Side-chain replacements in a minibinder for an HSP90-like ATPase domain protein

The target is a histidine kinase/HSP90-like ATPase domain-containing protein from Actinomycetota, possibly a single domain of it: MENSDQVQLILPPSPTYEKVAQTTIAHLGIRSGFSLKEIEDLRSVMKETTNLFLSTRQWDNPLHLNYQFSQRKMQVTVASQTTVPLEIEEDTFEAFQTLILPLVSDFVFNKEKAWVVFEITTEDEKTS

The starting binder has 87 residues: SKKEKKIKELEKYVLELEKEAKKIEKELIKALGKKGFDRVYIEIIGKLDGKESKETFTSPLDFFKVLDKKFGKGGKISKILKIRLEN

Predicted starting complex, target first:
């Protein structure tokens, strides 16, 4: 991302801190030029992503979030600092994918290293 | 006008985000206790407007205030939104 800004959060493994991650993406989405509908999509993807990590028994580790953003483009990395692969049930992961794939432009998951990257890039205001 | 309606909706949403931040802080203190809340860190590490910085916070409200300062807050946010809608 040329001319992009970056914000990194390190959050304790608590469901209440999920809301910090969601509120952050909303703030950054407004400044990145997303519409209100698109901002709610950003929040939904963030919520489902952090829920995926919190659904494991491995949430003693902090979540590291990196938001990289520019005009109408938001790329977020969510990572757990775990020493073992994420233990996510196949059905849980498939449900997660079903929810977020229609909302994202790109998505990469690494179960072994415990990270997710998603990207949402939208076209001009005409789509809204 | 439709543009004016959209700006007002976004301004209302920004106010809701500020209320949300206050609510989150109260919920964290209730859930973690004062000691637990004081141990938690929120960091901004990286590049904002081409400038590198590192800042840490225990309070989500303080963190969001810094975001508003670096990306425009209050009337400045309204100016940014108005310019975008006109372009």
């Amino acid at each position: 991302m040329e001319n992009s800004d970056q914000v990194q959060l390190i959050l304790p493994p608590s469901p209440t801190y999920e809301k910090v991650a969601q509120t952050t993406i909303a703030h950054l989405g407004i400044r990145s030029g997303f519409s209100l509908k698109e901002i709610e999509d950003l929040r939904s993807v963030m919520k489902e992503t952090t829920n995926l990590f919190l659904s494991t028994r491995q949430w003693d580790n902090p979540l590291h979030l990196n938001y990289q953003f520019s005009q109408r483009k938001m790329q977020v990395t969510v990572a757990s600092q775990t020493t073992v692969p994420l233990e996510i049930e196949e059905d849980t992961f498939e449900a997660f994918q079903t929810l977020i794939l229609p909302l994202v432009s790109d998505f990469v998951f690494n179960k072994e290293k415990a990270w997710v990257v998603f990207e949402i890039t939208t076209e001009d205001e005409k789509t809204s | 006008s439709k543009k004016e309606k959209k700006i007002k909706e976004l301004e209302k949403y920004v106010l809701e985000l500020e209320k949300e931040a206050k609510k989150i802080e109260k919920e964290l203190i209730k859930a973690l206790g004062k000691k637990g809340f004081d141990r938690v860190y929120i960091e901004i590490i990286g590049k904002l407007d081409g400038k590198e910085s590192k800042e840490t916070f225990t309070s989500p409200l303080d963190f969001f205030k810094v975001l508003d300062k670096k990306f425009g807050k209050g009337g400045k946010i309204s100016k940014i939104l108005k310019i975008r809608l006109e372009n």

The site combines a strand, from target Asp5 to Leu11, with a helical surface where hydrophobic residues such as Val20, Ile30 and Leu36 lie among the charged Lys19, Arg31 and Arg43. The binder sets its own strand beside the target's and lays its first and third helices against the helical surface. All structures and binding outcomes here are computed, and none has been measured.

Round 1 flags Leu85Met as probably indistinguishable in predicted binding from the starting design, which stays the running best. Neither side chain at this position in the binder's fourth helix keeps a lasting contact with the target.

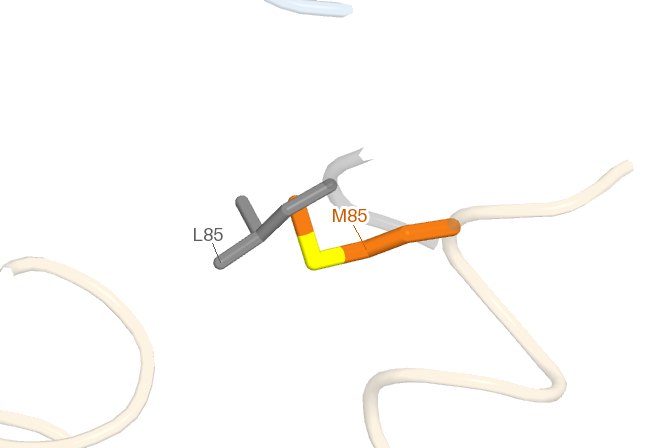
Leu85Met, with no target residue near enough to draw; close-ups show the old side chain in gray, the new in orange and target residues in blue. The close-ups each come from a single predicted structure, whose polar contacts are dashed; only those that persist from model to model count as bonds in the text.

Round 2 enters Gly46Phe, and predicted binding improves on the running best. Glycine in the binder's strand only grazes target Gln6, whereas phenylalanine rests against target Val7. Nearby, binder Ile44 and Lys47 settle against target Leu9 and Gln6. The ring probably adds buried surface, and replacing flexible glycine may steady the strand. Phe46 is carried forward.

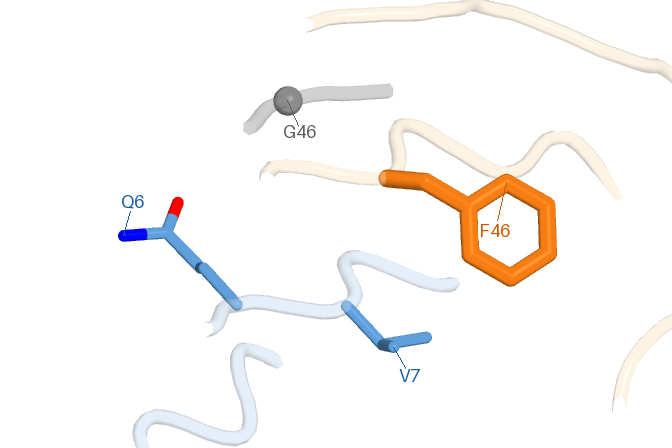
Gly46Phe with target Gln6 and Val7.

In round 3, Phe46Asp/Pro60Asp, placed in the running best, shifts predicted binding very unfavorably and is dropped. Binder Phe46 and Pro60 had covered target Val7 and Val20, and the variant cannot be placed reliably. Burying carboxylates against valines is probably costly, though either replacement could be responsible.

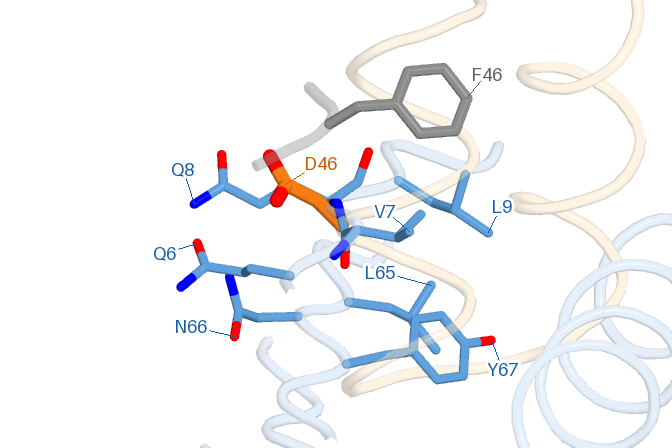
Phe46Asp laid onto the earlier pose, with target residues including Val7, Leu9 and Tyr67.

Round 4 flags Glu9Val/Glu27Ile as far looser than the running best in the prediction. In the binder's first helix, Glu9 only skims target Leu36, but Glu27 forms a salt bridge with target Lys19. Isoleucine cannot supply that charge, a plausible cause, although there is no dependable model of the variant complex. The pair is discarded.

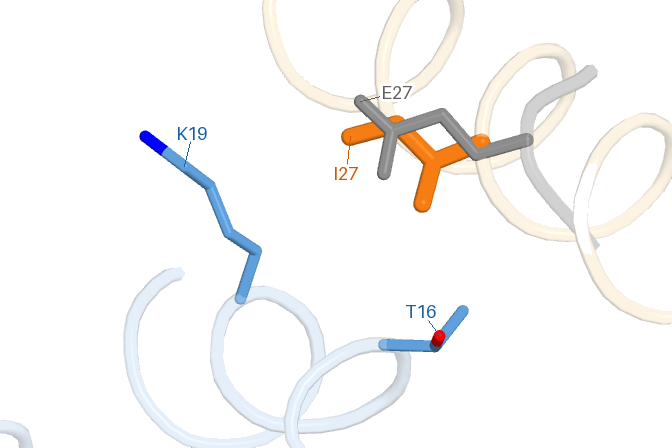
Glu27Ile with target Thr16 and Lys19.

Round 5 enters Glu27Arg/Leu67Phe, and computed binding deteriorates sharply, leaving the binder's position uncertain. Arginine would face target Lys19 with a like charge, while phenylalanine might crowd target His27, which binder Leu67 had touched. The effects cannot be separated, and neither replacement is kept.

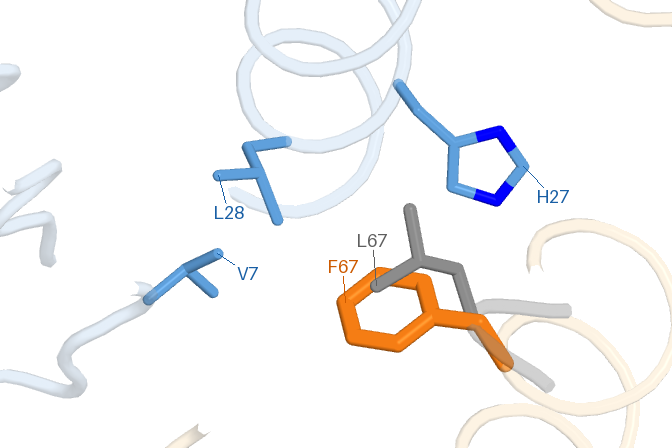
Leu67Phe with target Val7, His27 and Leu28.

In round 6, Tyr41Lys/Phe63Tyr shifts predicted binding favorably. Binder loop position 41 stays at the fringe, near target Ile10. In the third helix, Tyr63 preserves the ring's contacts with target Leu9 and Val20 and adds a hydrogen bond to target Thr24. That hydroxyl is an attractive explanation, though it is not tested alone. Both replacements join the running best.

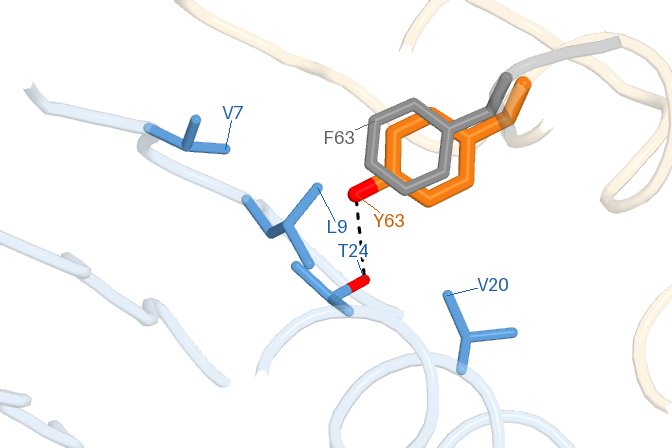
Phe63Tyr with target Val7, Leu9, Val20 and Thr24.

Round 7 flags Tyr13Lys/Lys41Tyr/Leu48Lys, which is expected to bind far more loosely than the running best. Binder Tyr13 had lain against target Ala26, Ile30, Leu36 and Ile39 while hydrogen bonding to Glu40 and Arg43, a double role that lysine is unlikely to fill. Binder Leu48 had also met target Asp5. With no trustworthy arrangement for the variant, blame remains tentative, and all three are set aside.

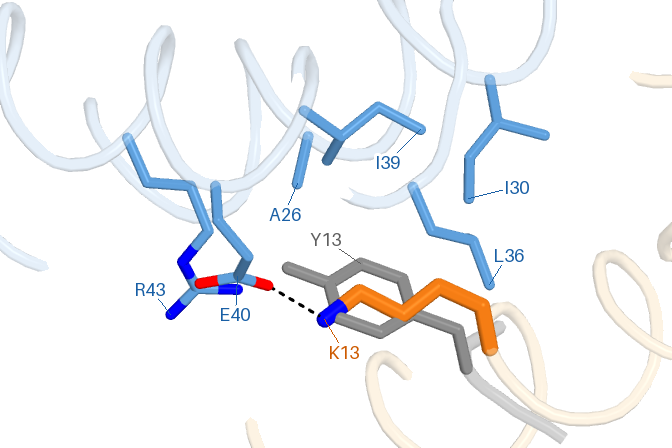
Tyr13Lys with target Ala26, Ile30, Leu36, Ile39, Glu40 and Arg43.

Round 8 enters Ile45Lys/Gly72Asn, and modelled binding persists about unchanged. Binder Lys45 keeps isoleucine's contact and backbone hydrogen bond with target Gln8, as main-chain pairing can accommodate different side chains. In a binder loop, Asn72 merely brushes target Arg31. Binder Arg84 gains a hydrogen bond to that residue's backbone without evident benefit, and the running best stands.

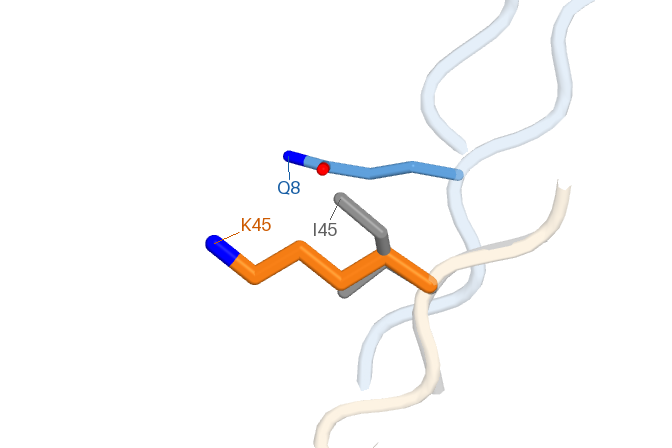
Ile45Lys with target Gln8.

In round 9, Glu43Phe leaves predicted binding about where it was and is not kept. Either residue in the binder's strand leans on target Ile10 and pairs with its backbone, suggesting that the main chain matters more here.

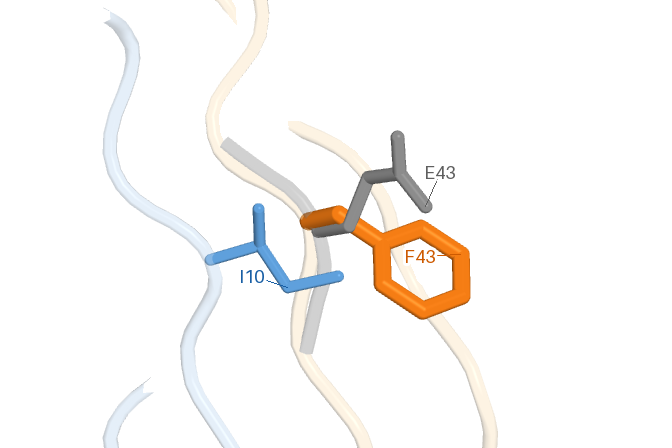
Glu43Phe with target Ile10.

Round 10 flags Leu10Met as probably indistinguishable from the running best in computed binding. From the binder's first helix, leucine meets target Leu36, and methionine also reaches Ile30, Ser35 and Ile39. The wider contact brings no clear advantage, so leucine stays.

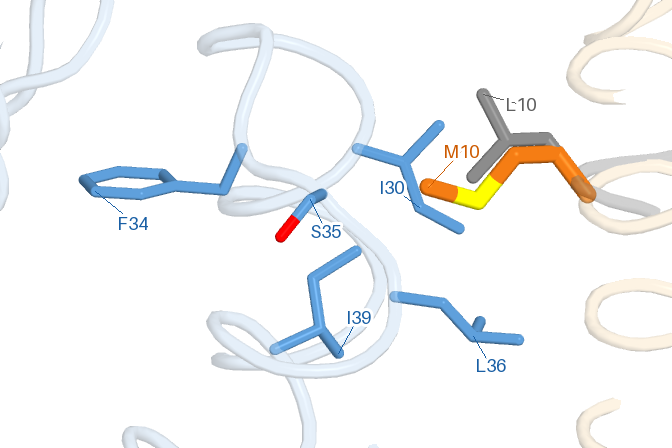
Leu10Met with target Ile30, Phe34, Ser35, Leu36 and Ile39.

Round 11 enters Glu43Phe/Ile44Ala/Phe71Trp, and predicted binding improves. Binder Phe43 retains the contacts with target Ile10, while the smaller Ala44 largely withdraws from target Leu9. In the binder loop, Trp71 keeps target Leu28 and Arg31 and trades His27 for Phe69. Binder Glu20 also gains a hydrogen bond to target Thr23. A larger ring and a smaller strand residue may let the binder settle differently, but no single replacement can take the credit. All three are carried forward.

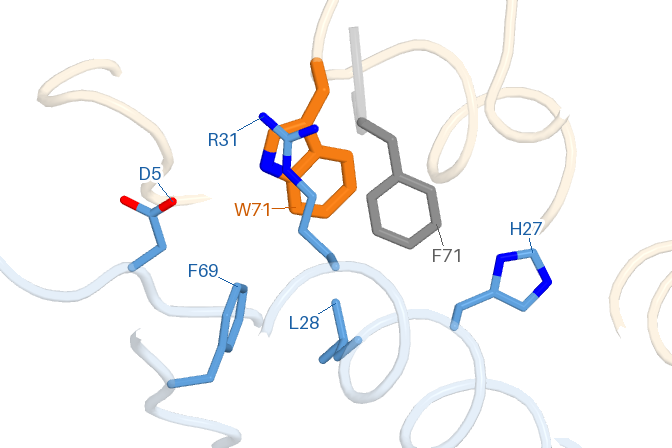
Phe71Trp with target His27, Leu28, Arg31 and Phe69.

In round 12, Leu32Phe/Asp49Leu/Tyr63Asp shifts modelled binding very unfavorably and is rejected. Binder Leu32 had only grazed target Tyr17, and Asp49 had made a backbone hydrogen bond to target Asp5 despite their like charges. Aspartate at 63 removes the ring from target Leu9 and Val20 and offers them a charge instead. That seems the likeliest harm, but no reliable complex emerges to support it.

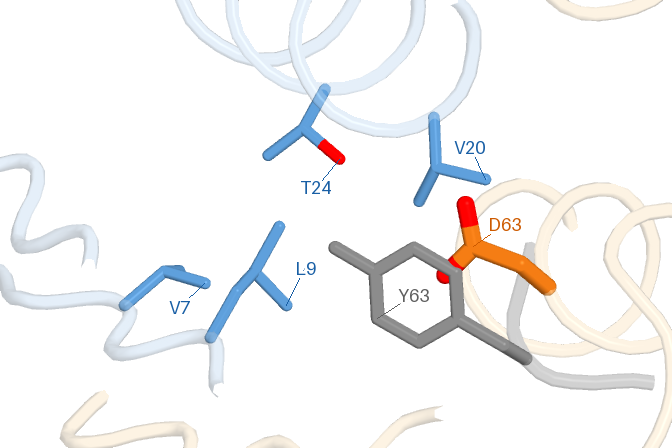
Tyr63Asp with target Val7, Leu9, Val20 and Thr24.

Round 13 flags Ile45Lys/Trp71Phe as probably level with the running best in predicted binding. Binder Lys45 again holds target Gln8, and Phe71 returns from target Phe69 to His27 while keeping Leu28 and Arg31. Either ring appears adequate, which cautions against crediting round 11 to tryptophan alone. The running best is unchanged.

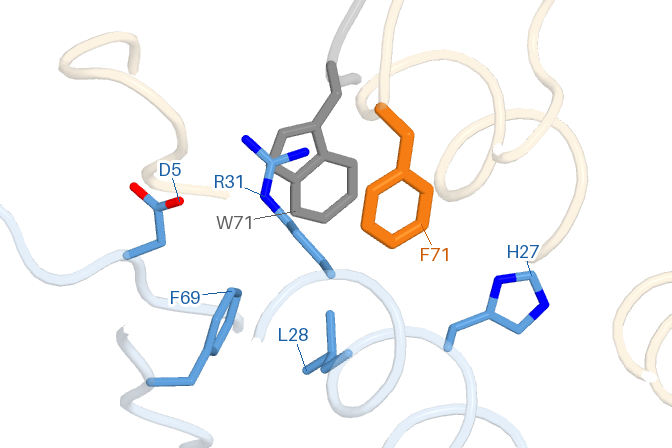
Trp71Phe with target His27, Leu28, Arg31 and Phe69.

Round 14 enters Glu9Gln, and computed binding holds about steady, so glutamate stays. Glutamine sits more fully against target Leu36. The charge at binder position 9 seems dispensable, which points toward Glu27 in round 4, although valine at 9 is not tested alone.

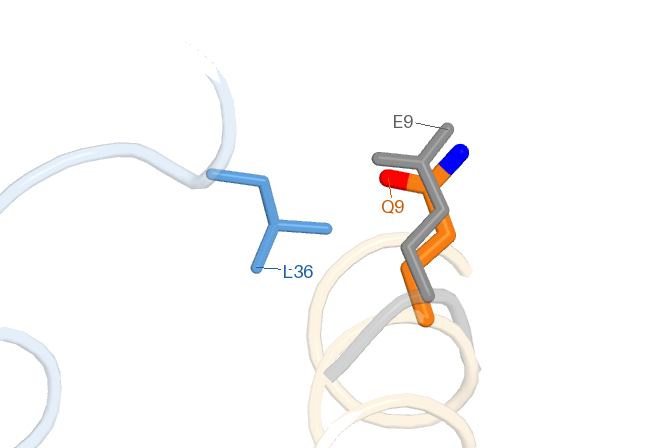
Glu9Gln with target Leu36.

In round 15, Lys41Leu leaves expected binding about where it was and is not adopted. Like lysine, leucine in this binder loop only skirts target Ile10 and Pro12, so it probably buries little surface.

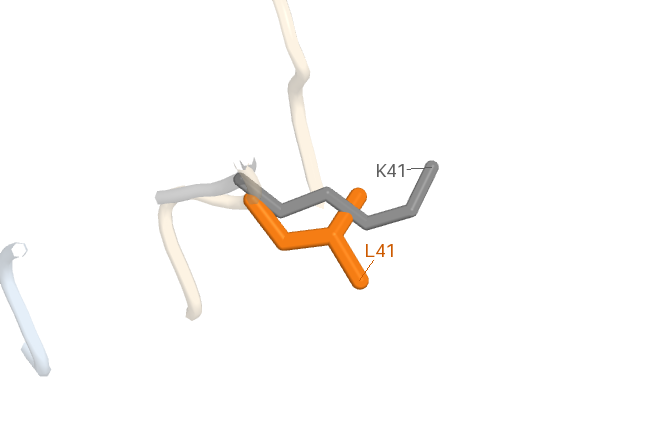
Lys41Leu, with no target residue near enough to draw.

Round 16 flags Lys41Tyr as probably no different from the running best in predicted binding, and lysine remains. Tyrosine makes the same glancing approach to target Ile10 and Pro12. This isolated reversal suggests that Tyr63 drove the gain in round 6, and that the loss in round 7 came from binder position 13, 48 or both.

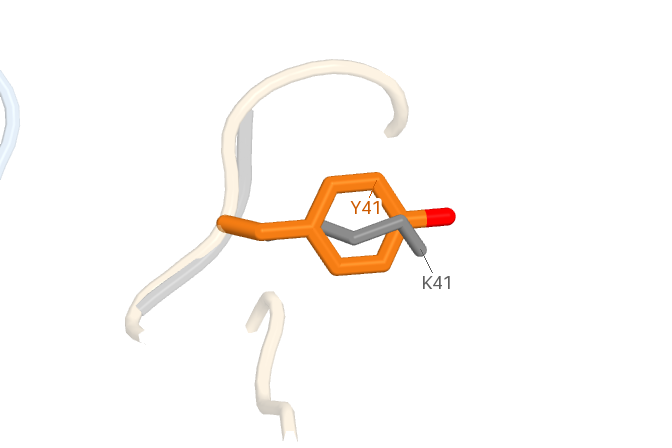
Lys41Tyr, with no target residue near enough to draw.

Round 17 enters Leu28Phe/Lys76Ile, and predicted binding deteriorates, so the pair is dropped. Binder position 28 meets target Thr16 and Tyr17 with either side chain, and position 76 in the fourth helix makes no lasting contact. Elsewhere, binder Tyr13 loses target Ala26 and binder Phe64 loses target Thr24. The bulkier ring may nudge the helices out of place, but an effect of Ile76 on the fold cannot be excluded.

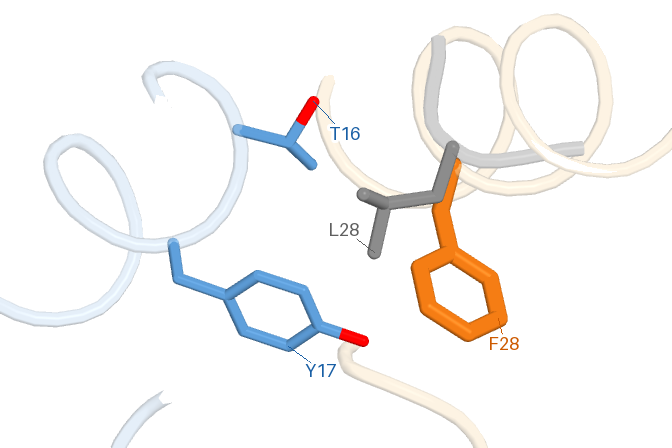
Leu28Phe with target Thr16 and Tyr17.

The best design overall carries Tyr41Lys/Glu43Phe/Ile44Ala/Gly46Phe/Phe63Tyr/Phe71Trp and is predicted to bind far better than the start, with a confidently modelled interface: SKKEKKIKELEKYVLELEKEAKKIEKELIKALGKKGFDRVKIFAIFKLDGKESKETFTSPLDYFKVLDKKWGKGGKISKILKIRLEN

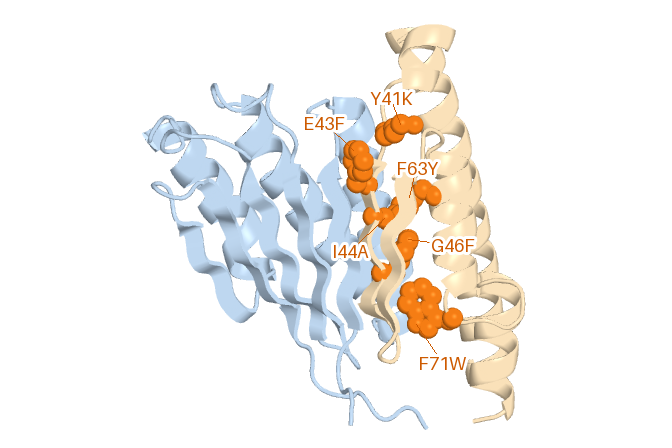
The final complex, with the target in pale blue, the binder in pale orange and side chains that differ from the start as orange spheres.

The predictions favor a binder whose strand positions 43, 45 and 47 pair with the backbone of target Ile10, Gln8 and Gln6, with phenylalanine at 46 against target Val7. On the helical surface, they favor tyrosines at binder positions 13 and 63, each combining hydrophobic contact with a hydrogen bond, to target Glu40 and Thr24 respectively. The favored design also sets an aromatic ring at 71 against target Leu28 and Arg31, and glutamates at 20 and 27 opposite target Arg43 and Lys19.

Binder positions 9, 10, 41, 43, 45 and 85 tolerate some variation. The changes to avoid, all inferred from combined replacements, are charges at binder positions 13, 46, 60 and 63, loss of the acid at 27, and possibly extra bulk at 28.